The target is SWR1-complex protein 7 (SWC7) from Kluyveromyces lactis.

Target sequence: MSTQNDSIALLLLQITLYHQQELAHADSSLSLDELLVEPIVDNTVVEKFTSHSMVQIYAPELAPLNIRSIKGLISDLFTNTNIQEPKNLITLANHYYSERLNYLQEEKIPELIQQMKDEYRKLAE

Starting antibody Fv, with residues numbered sequentially along each chain: VH: EVQLVESGGGLVQPGGSLRLSCAASGFTFSSYSMNWVRQAPGKGLEWVSYISSDSDYIYYADSVKGRFTISRDNAKNSLSLQMNSLRDEDTAVYYCARESTSVTGWFHTYYGMDVWGQGTTVTVSS VL: DIQMTQSPSSVSASVGDRVTITCRASQGIRSWLAWYQQKPGKAPKFLIYKASSLQSGVPSRFSGSGSGTDFTLTISSLQPEDFATYYCQQANRYPYTFGGGTKVEIK

Backbone model:
Amino acid sequence: MSTQNDSIALLLLQITLYHQQELAHADSSLSLDELLVEPIVDNTVVEKFTSHSMVQIYAPELAPLNIRSIKGLISDLFTNTNIQEPKNLITLANHYYSERLNYLQEEKIPELIQQMKDEYRKLAE
Amino acid sequence: EVQLVESGGGLVQPGGSLRLSCAASGFTFSSYSMNWVRQAPGKGLEWVSYISSDSDYIYYADSVKGRFTISRDNAKNSLSLQMNSLRDEDTAVYYCARESTSVTGWFHTYYGMDVWGQGTTVTVSS
Amino acid sequence: DIQMTQSPSSVSASVGDRVTITCRASQGIRSWLAWYQQKPGKAPKFLIYKASSLQSGVPSRFSGSGSGTDFTLTISSLQPEDFATYYCQQANRYPYTFGGGTKVEIK
């Protein structure tokens, strides 16, 4: 449950961050450093997020959200994510990535190792 | 083996239209941004257009804006360039080229174009 | 747009010579510069990315250096297969732009 929410948050942050890089790469009047703190969220971000297979499969209630609601989700990530670093798209993305890695290391990988051991035991019988 | 093969070049009169195609094989086409680059006879390389892997980011050289349209079909592993209102100065060999990028942290670094096709020749002759 | 100026436009050299080609950007492009080799009738070949990183399969006699606005491609000991035209290209922002090319010819 929480790992799916972290993965969906990370997805939205990745899509939003990549969008800022492309905008700044194409328009010299835009500062990437400023966009990382106050990102431009337009229909490209909305379409990429709501149509993404992770959203369609694991968070289908988000698929019909409009631009106002997606902006709200991003604003909530800035407001509600508790981190020590100054908040921007990078530090937020690092946070959710670290939470997912911690889950894999502490829970999922040990579970898979045990499943492999059980499978080898069955084959040795 | 990674391969790009252009087609659709030919002779066309000024004001005419032509559609170029590029067939990709040997790699996951839908994961790569693509470019068109042209080279006029005896001249250097000129970037023409760019399209992102998902078609959400499309850019053109000023010399072709409003006349050329880049597109891709990821299901068919194909890249296209629709060329309208052709001019004498559009005469060139047209290459499709794969963008090479890397991600460091969360940033894309654009390396250049690591795989090129053999080119297809467009001649605009009055 | 970022203009890329290559010099020289051509160089005559012998096998074994050290050849240096320069490329200058009209504004800073960090290290986002690529080098290509092109032989007559062929597509360009990707040599160097990020100003100094060799693409896989490129001989170690090729090296690149520079950052910001001034960049150099060096061939430490020219071989017969190195006679070609060389292009730099900035990848810092759209539109991508190439230098005018440097033709390396046999003396």
């Amino acid at each position: 449950m929480s790992t799916q929410n972290d993965s969906i948050a990370l997805l939205l942050l990745q899509i939003t961050l990549y969008h800022q890089q492309e905008l700044a790469h194409a328009d010299s009047s835009l500062s990437l450093d400023e966009l990382l703190v106050e990102p431009i969220v337009d229909n490209t971000v909305v379409e990429k997020f709501t149509s993404h297979s992770m959203v369609q499969i694991y968070a289908p209630e988000l698929a019909p959200l409009n631009i106002r609601s997606i902006k709200g989700l991003i604003s909530d990530l800035f407001t509600n994510t508790n981190i020590q670093e100054p908040k921007n798209l990078i530090t937020l993305a690092n946070h959710y990535y670290s939470e997912r890695l911690n889950y894999l290391q502490e829970e999922k990988i040990p579970e898979l190792i045990q499943q492999m051991k059980d499978e080898y035991r069955k084959l040795a019988e | 083996e990674v391969q790009l093969v252009e087609s659709g070049g030919g002779l066309v009169q000024p004001g005419g239209s032509l559609r170029l195609s590029c067939a990709a094989s040997g790699f996951t086409f839908s994961s790569y941004s693509m470019n068109w680059v042209r080279q006029a006879p005896g001249k250097g390389l000129e970037w023409v257009s760019y399209i992102s892997s998902d078609s959400d980011y499309i850019y053109y050289a000023d010399s072709v804006k409003g006349r050329f349209t880049i597109s891709r079909d990821n299901a068919k592993n194909s890249l296209s360039l629709q060329m309208n209102s052709l001019r004498d100065e559009d005469t060139a060999v047209y290459y499709c080229a794969r963008e090479s990028t890397s991600v460091t942290g969360w940033f894309h670094t654009y390396y250049g174009m690591d795989v090129w096709g053999q080119g297809t020749t467009v001649t605009v002759s009055s | 747009d970022i203009q890329m100026t290559q010099s020289p436009s051509s160089v005559s050299a012998s096998v074994g010579d050290r050849v240096t080609i320069t490329c200058r950007a009209s504004q800073g492009i960090r290290s986002w510069l690529a080098w290509y080799q092109q032989k007559p009738g062929k597509a360009p070949k990707f040599l160097i990315y990020k100003a100094s990183s060799l693409q896989s399969g490129v001989p170690s006699r090729f090296s690149g250096s520079g950052s910001g606005t001034d960049f150099t491609l060096t061939i430490s000991s020219l071989q017969p297969e190195d006679f070609a035209t060389y292009y730099c290209q900035q990848a810092n922002r759209y539109p991508y732009t190439f230098g005018g090319g440097t033709k390396v010819e046999i003396k």

None of these binders has been made or tested; structures and binding effects alike are predictions.

What happens if we swap heavy Ser52 to Leu, light Asn92 to Gln and light Tyr94 to Arg? Predicted affinity decreases sharply. In the starting design, light Tyr94 hydrogen-bonds to target Glu22 and lies against His25 and Ala26, both light residues make backbone hydrogen bonds with target His25, and heavy Ser52 grazes target Tyr18. The variant cannot be placed reliably, so its contacts are unknown. Losing the tyrosine is a plausible cause, though nothing isolates it. The starting design remains our baseline.

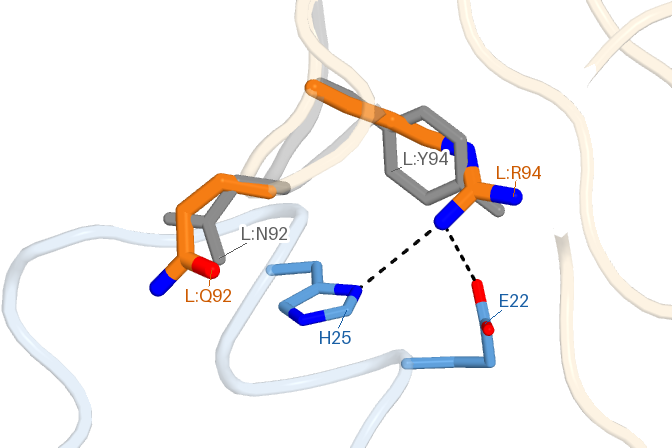
Light Tyr94 to Arg and Asn92 to Gln near target Glu22 and His25, with the old binder overlaid on the new pose, old side chains gray, new ones orange and target residues blue. The close-ups each come from a single predicted structure, whose polar contacts are dashed; the description keeps to bonds found in a majority of the models.

What about heavy Phe107 to Leu, with light Arg30 to Tyr and Ser31 to Arg? The predicted effect is probably negative. Heavy Phe107 nestles among target Leu17, Gln21, Leu32 and Ile90; the smaller leucine reaches only Gln21, and the binder shifts position. Neither light position holds a lasting contact before or after. Reduced hydrophobic packing may matter, but so may indirect effects of the light swaps. We keep the baseline.

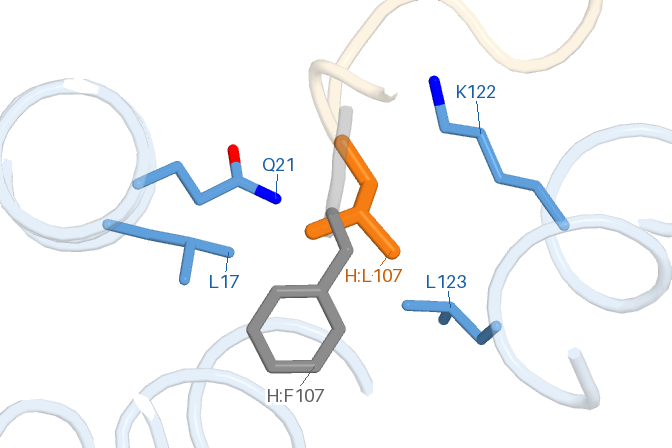
Heavy Phe107 to Leu, with the old binder overlaid on the new pose and target Leu17, Gln21, Lys122 and Leu123 drawn.

Suppose heavy Phe107 to Leu comes instead with heavy His108 to Tyr and Thr109 to Glu? Predicted affinity increases, and this becomes the baseline. The leucine now touches target Leu17, Gln21 and Ile90, covering much of the phenylalanine's patch. Heavy Tyr108, like the histidine, rests on target Tyr18 and makes a backbone hydrogen bond to Gln21. Heavy 109 has no stable contact either way. These contacts do not explain the gain, but leucine is evidently acceptable in this company.

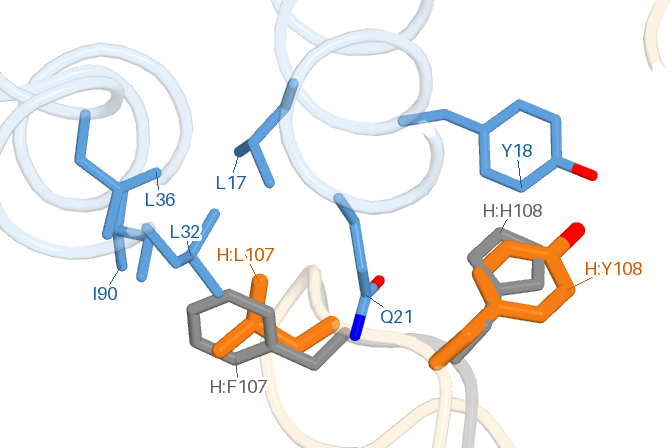
Heavy Phe107 to Leu and His108 to Tyr among target Leu17, Tyr18, Gln21, Leu32, Leu36 and Ile90.

How does the design respond to heavy Tyr108 to Asn and light Asn92 to Ser? By the model, it is probably less likely to bind, so the baseline stands. Both positions keep their backbone hydrogen bonds, which need no particular side chain. The small, polar heavy Asn108, however, gives up the packing on target Tyr18, which may be the cost. Elsewhere, light Arg93 and Tyr94 lose hydrogen bonds to target Ala24 and Glu22, while heavy Ser53 and Val103 pick up target Glu125 and Arg121.

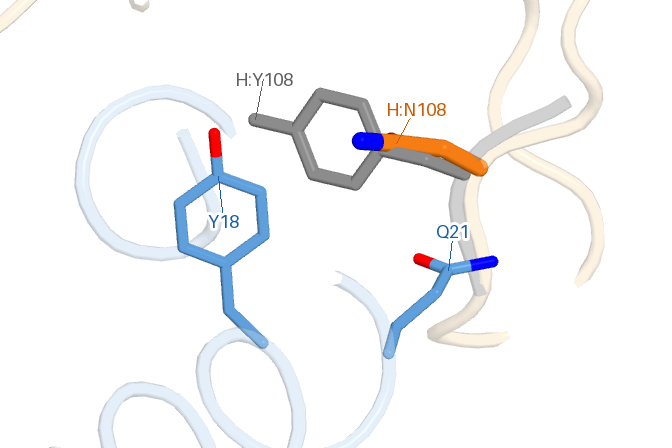
Heavy Tyr108 to Asn beside target Tyr18 and Gln21.

What would you expect from heavy Tyr57 to Glu and Tyr59 to Ile? Predicted affinity is far lower, and neither swap is kept. Heavy Tyr57 spreads across target Tyr18, His19, Glu22 and Thr44 and hydrogen-bonds to His19, while heavy Tyr59 covers target Ala26. No trustworthy arrangement emerges for the variant. Replacing a broad ring with a negative charge near target Glu22 could both remove packing and add repulsion, although the isoleucine may share the blame.

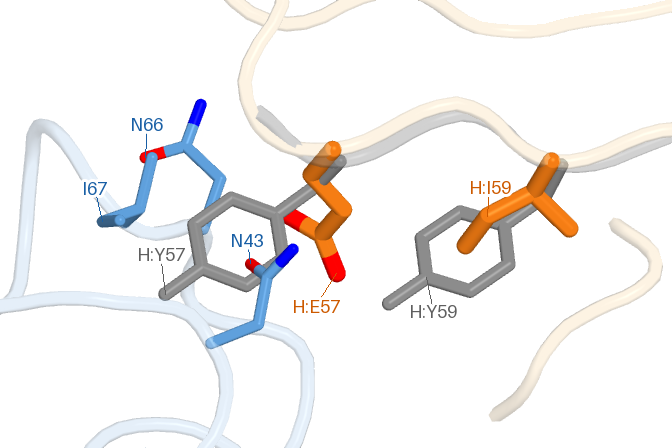
Heavy Tyr57 to Glu and Tyr59 to Ile, with the old binder overlaid on the new pose and target Asn43, Asn66 and Ile67 drawn.

And if we swap heavy Ser33 to Asn while returning heavy Tyr108 to His? The predicted effect is slightly positive, and both carry forward. Heavy Asn33 brushes target Tyr18, where serine had no steady contact, and the histidine preserves the contacts with target Tyr18 and Gln21. Light Arg93 and Tyr96 now press against target His25, with Tyr96 adding a hydrogen bond, while heavy Trp106 loses touch with target Leu17. The fuller enclosure of His25 may account for the small gain.

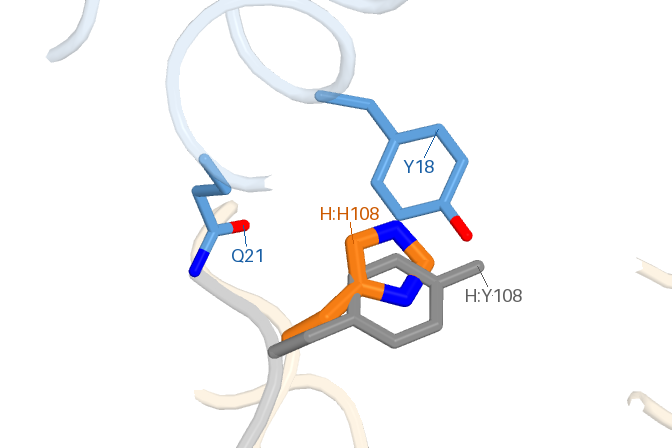
Heavy Tyr108 to His beside target Tyr18 and Gln21.

What does light Ala91 to Tyr do alone? Predicted affinity decreases, so alanine stays. Either residue makes a backbone hydrogen bond to target His25, and light Arg93 even gains contact with target Ala26. The contacts leave the loss unexplained; perhaps the bulky ring is hard to accommodate among the antibody's own loops.

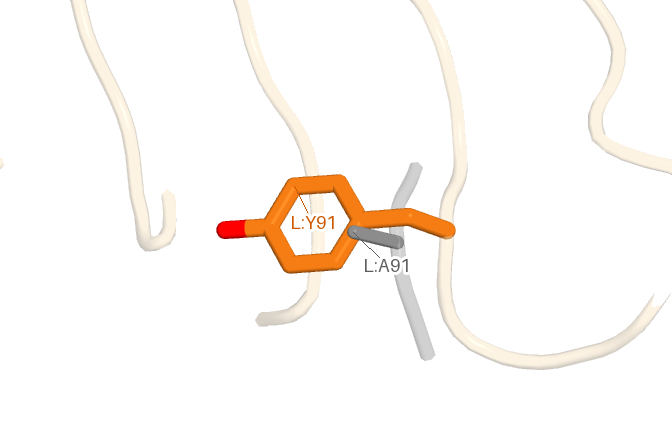
Light Ala91 to Tyr, with no target residue near enough to draw.

Where do heavy His108 to Gln and Tyr110 to Trp take us? Predicted affinity is essentially unchanged, and so is the baseline. Glutamine retains the histidine's contacts with target Tyr18 and Gln21. Tryptophan lacks the tyrosine's hydroxyl and loses its hydrogen bond to target Glu22, but its larger ring covers Gln21 and Glu22 as well as His25. Heavy Tyr50 gains a hydrogen bond to target Glu22, while light Ala91 loses its bond to target His25. These trades may simply cancel.

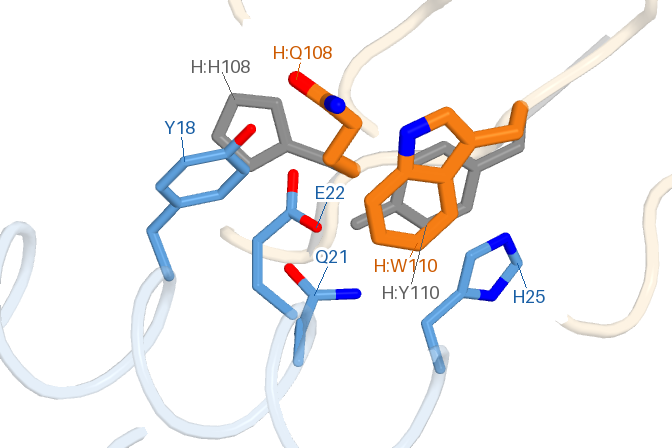
Heavy Tyr110 to Trp and His108 to Gln with target Tyr18, Gln21, Glu22 and His25.

What follows from heavy Trp106 to Ser? The predicted effect is strongly negative. Tryptophan spans target Leu10, Gln14, Ala93 and Tyr97 and hydrogen-bonds to Asn94, bridging helical stretches far apart in sequence. Serine touches and hydrogen-bonds to Gln14 alone. Heavy Tyr57, Leu107 and Tyr110 also shed contacts, and new hydrogen bonds from heavy Asn33 and Tyr50 do not compensate. This step isolates the tryptophan, whose broad ring apparently supplies packing that a small polar group cannot. We retain it.

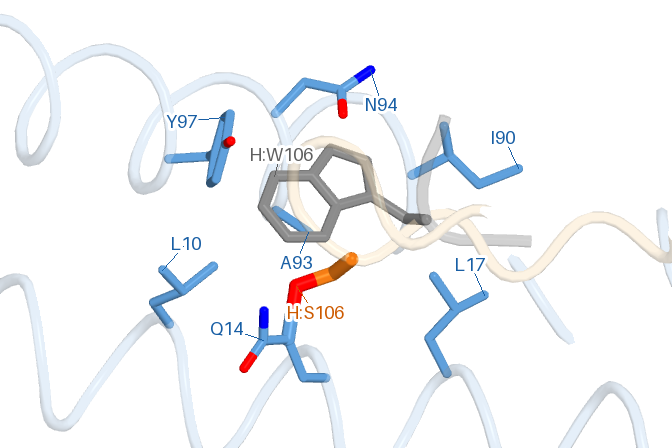
Heavy Trp106 to Ser among target Leu10, Gln14, Leu17, Ile90, Ala93, Asn94 and Tyr97.

How about heavy Ser52 to Asn with heavy Glu99 to Asp? Predicted affinity is slightly higher, giving a new baseline. Heavy Asn52 only skims target Tyr18, as serine did, and neither acid at heavy 99 steadily engages the target. Direct contacts offer no explanation, though a subtle adjustment of the loops is possible.

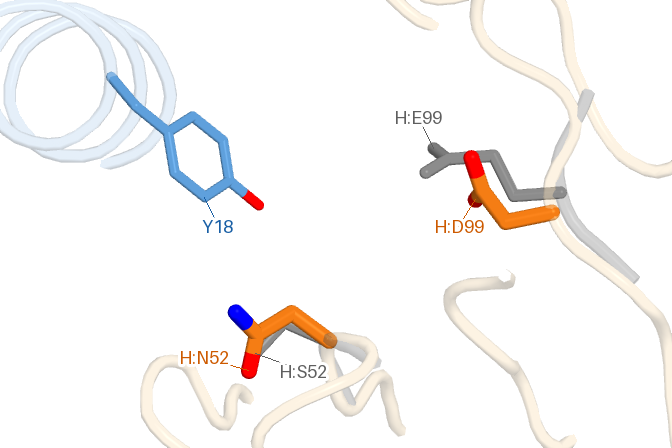
Heavy Ser52 to Asn and Glu99 to Asp, shown with target Tyr18.

From here, what if we combine heavy Asn52 to Ser, His108 to Gln and Tyr110 to Trp? Predicted affinity decreases slightly, and the baseline holds. Serine still grazes target Tyr18. Glutamine keeps the Tyr18 contact and the backbone bond to target Gln21, but lacks the packing on Gln21 that histidine makes in this baseline. Tryptophan lies against target Gln21 and His25 without tyrosine's hydrogen bond to Glu22. Any of these small changes could contribute.

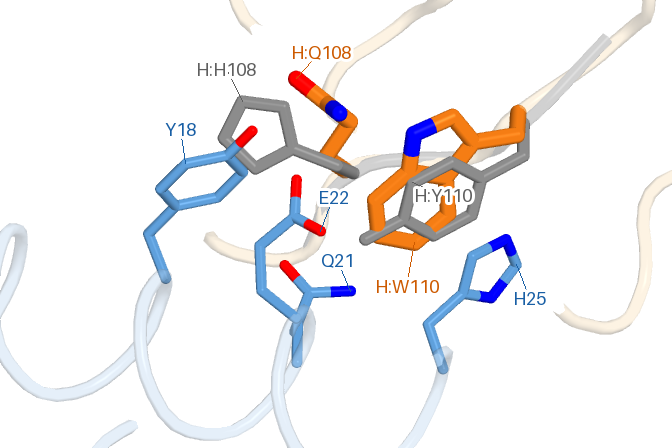
Heavy Tyr110 to Trp and His108 to Gln beside target Tyr18, Gln21, Glu22 and His25.

What comes of heavy Asn52 to Ser, Asp99 to Glu and His108 to Gln? This variant is less likely to bind, by the model, and is set aside. Heavy 52 remains at the fringe and heavy 99 out of steady contact. Glutamine keeps the backbone bond to target Gln21 but packs against neither it nor Tyr18, and light Ala91 loses its bond to target His25. Since the step also undoes a favorable pair of swaps, we cannot blame glutamine alone.

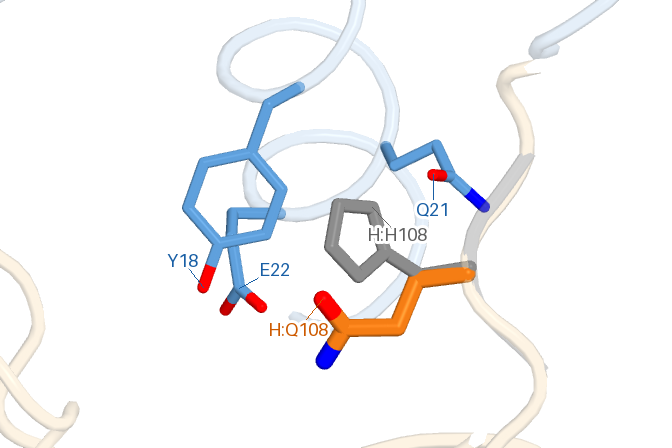
Heavy His108 to Gln with target Tyr18, Gln21 and Glu22.

Suppose heavy Asn52 to Ser and Asp99 to Glu come with heavy Ser55 to Lys? Predicted affinity is lower, so we stay with the baseline. Heavy 52 still brushes target Tyr18, and heavy 55 and 99 have no lasting contacts before or after. Heavy Asp56, heavy Tyr59 and light Arg93 gain interactions with target Thr44, Glu22 and Ser28, respectively, yet light Ala91 again loses its bond to target His25. The cause is unclear, and added contacts do not guarantee a better prediction.

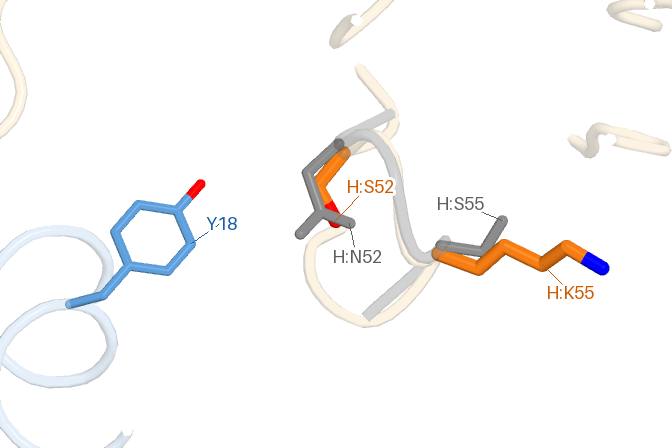
Heavy Asn52 to Ser and Ser55 to Lys, shown with target Tyr18.

What do you make of heavy Asn52 to Ser, Asp56 to Asn and Tyr110 to Trp? The predicted effect is about neutral, and the swaps are not adopted. The faint contact at heavy 52 persists. Without its charge, heavy 56 trades its packing and salt bridge with target Lys48 for contact with Thr44. Tryptophan replaces the hydrogen bond to target Glu22 with packing across Gln21, Glu22 and His25. Heavy Tyr50 now bonds to target Glu22 and light Trp32 meets target His25, perhaps offsetting the losses.

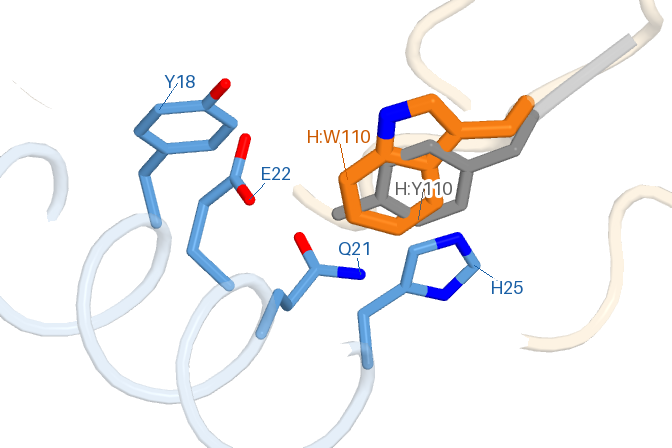
Heavy Tyr110 to Trp with target Tyr18, Gln21, Glu22 and His25.

The best design overall carries heavy Ser33 to Asn, Ser52 to Asn, Glu99 to Asp, Phe107 to Leu and Thr109 to Glu. Its predicted affinity is far higher than the starting design's, and its interface is modelled with confidence.

Final sequence: VH: EVQLVESGGGLVQPGGSLRLSCAASGFTFSSYNMNWVRQAPGKGLEWVSYINSDSDYIYYADSVKGRFTISRDNAKNSLSLQMNSLRDEDTAVYYCARDSTSVTGWLHEYYGMDVWGQGTTVTVSS VL: DIQMTQSPSSVSASVGDRVTITCRASQGIRSWLAWYQQKPGKAPKFLIYKASSLQSGVPSRFSGSGSGTDFTLTISSLQPEDFATYYCQQANRYPYTFGGGTKVEIK

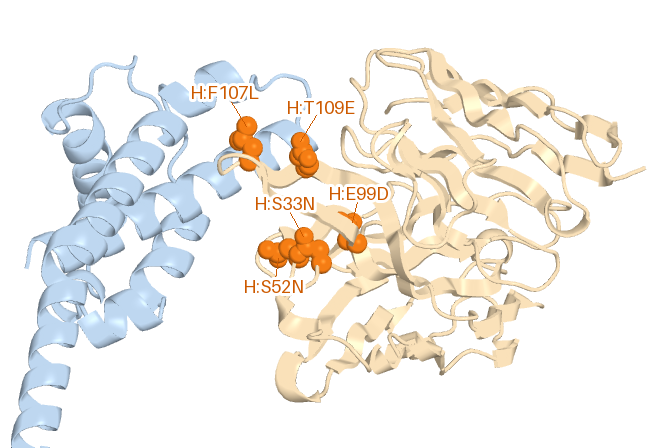
The whole final complex, with the target pale blue, the binder pale orange and side chains that differ from the start as orange spheres.

So what does SWC7 want from a binder? Most clearly, the predictions favor a large aromatic at heavy 106, where tryptophan reaches from target Leu10 to Tyr97. On the evidence of combined swaps, they also favor keeping tyrosines at heavy 57, heavy 59 and light 94, along the target helix from Tyr18 to Ala26. Hydrophobic leucine serves at heavy 107, and a histidine or tyrosine ring at heavy 108 holds target Tyr18 most consistently. Small light Ala91 suits the loop surrounding target His25. Heavy Asn33, Asn52, Asp99 and Glu109 belong to favored combinations, though their individual contributions are unknown.

There appears to be room for tyrosine or tryptophan at heavy 110. Heavy Asp54 and Asp56 pair with target Lys48, although the latter charge is dispensable in one combination. The predictions argue against shrinking heavy 106 to serine, putting a bulky ring at light 91, and combinations that replace the interface tyrosines with charged side chains near target Glu22.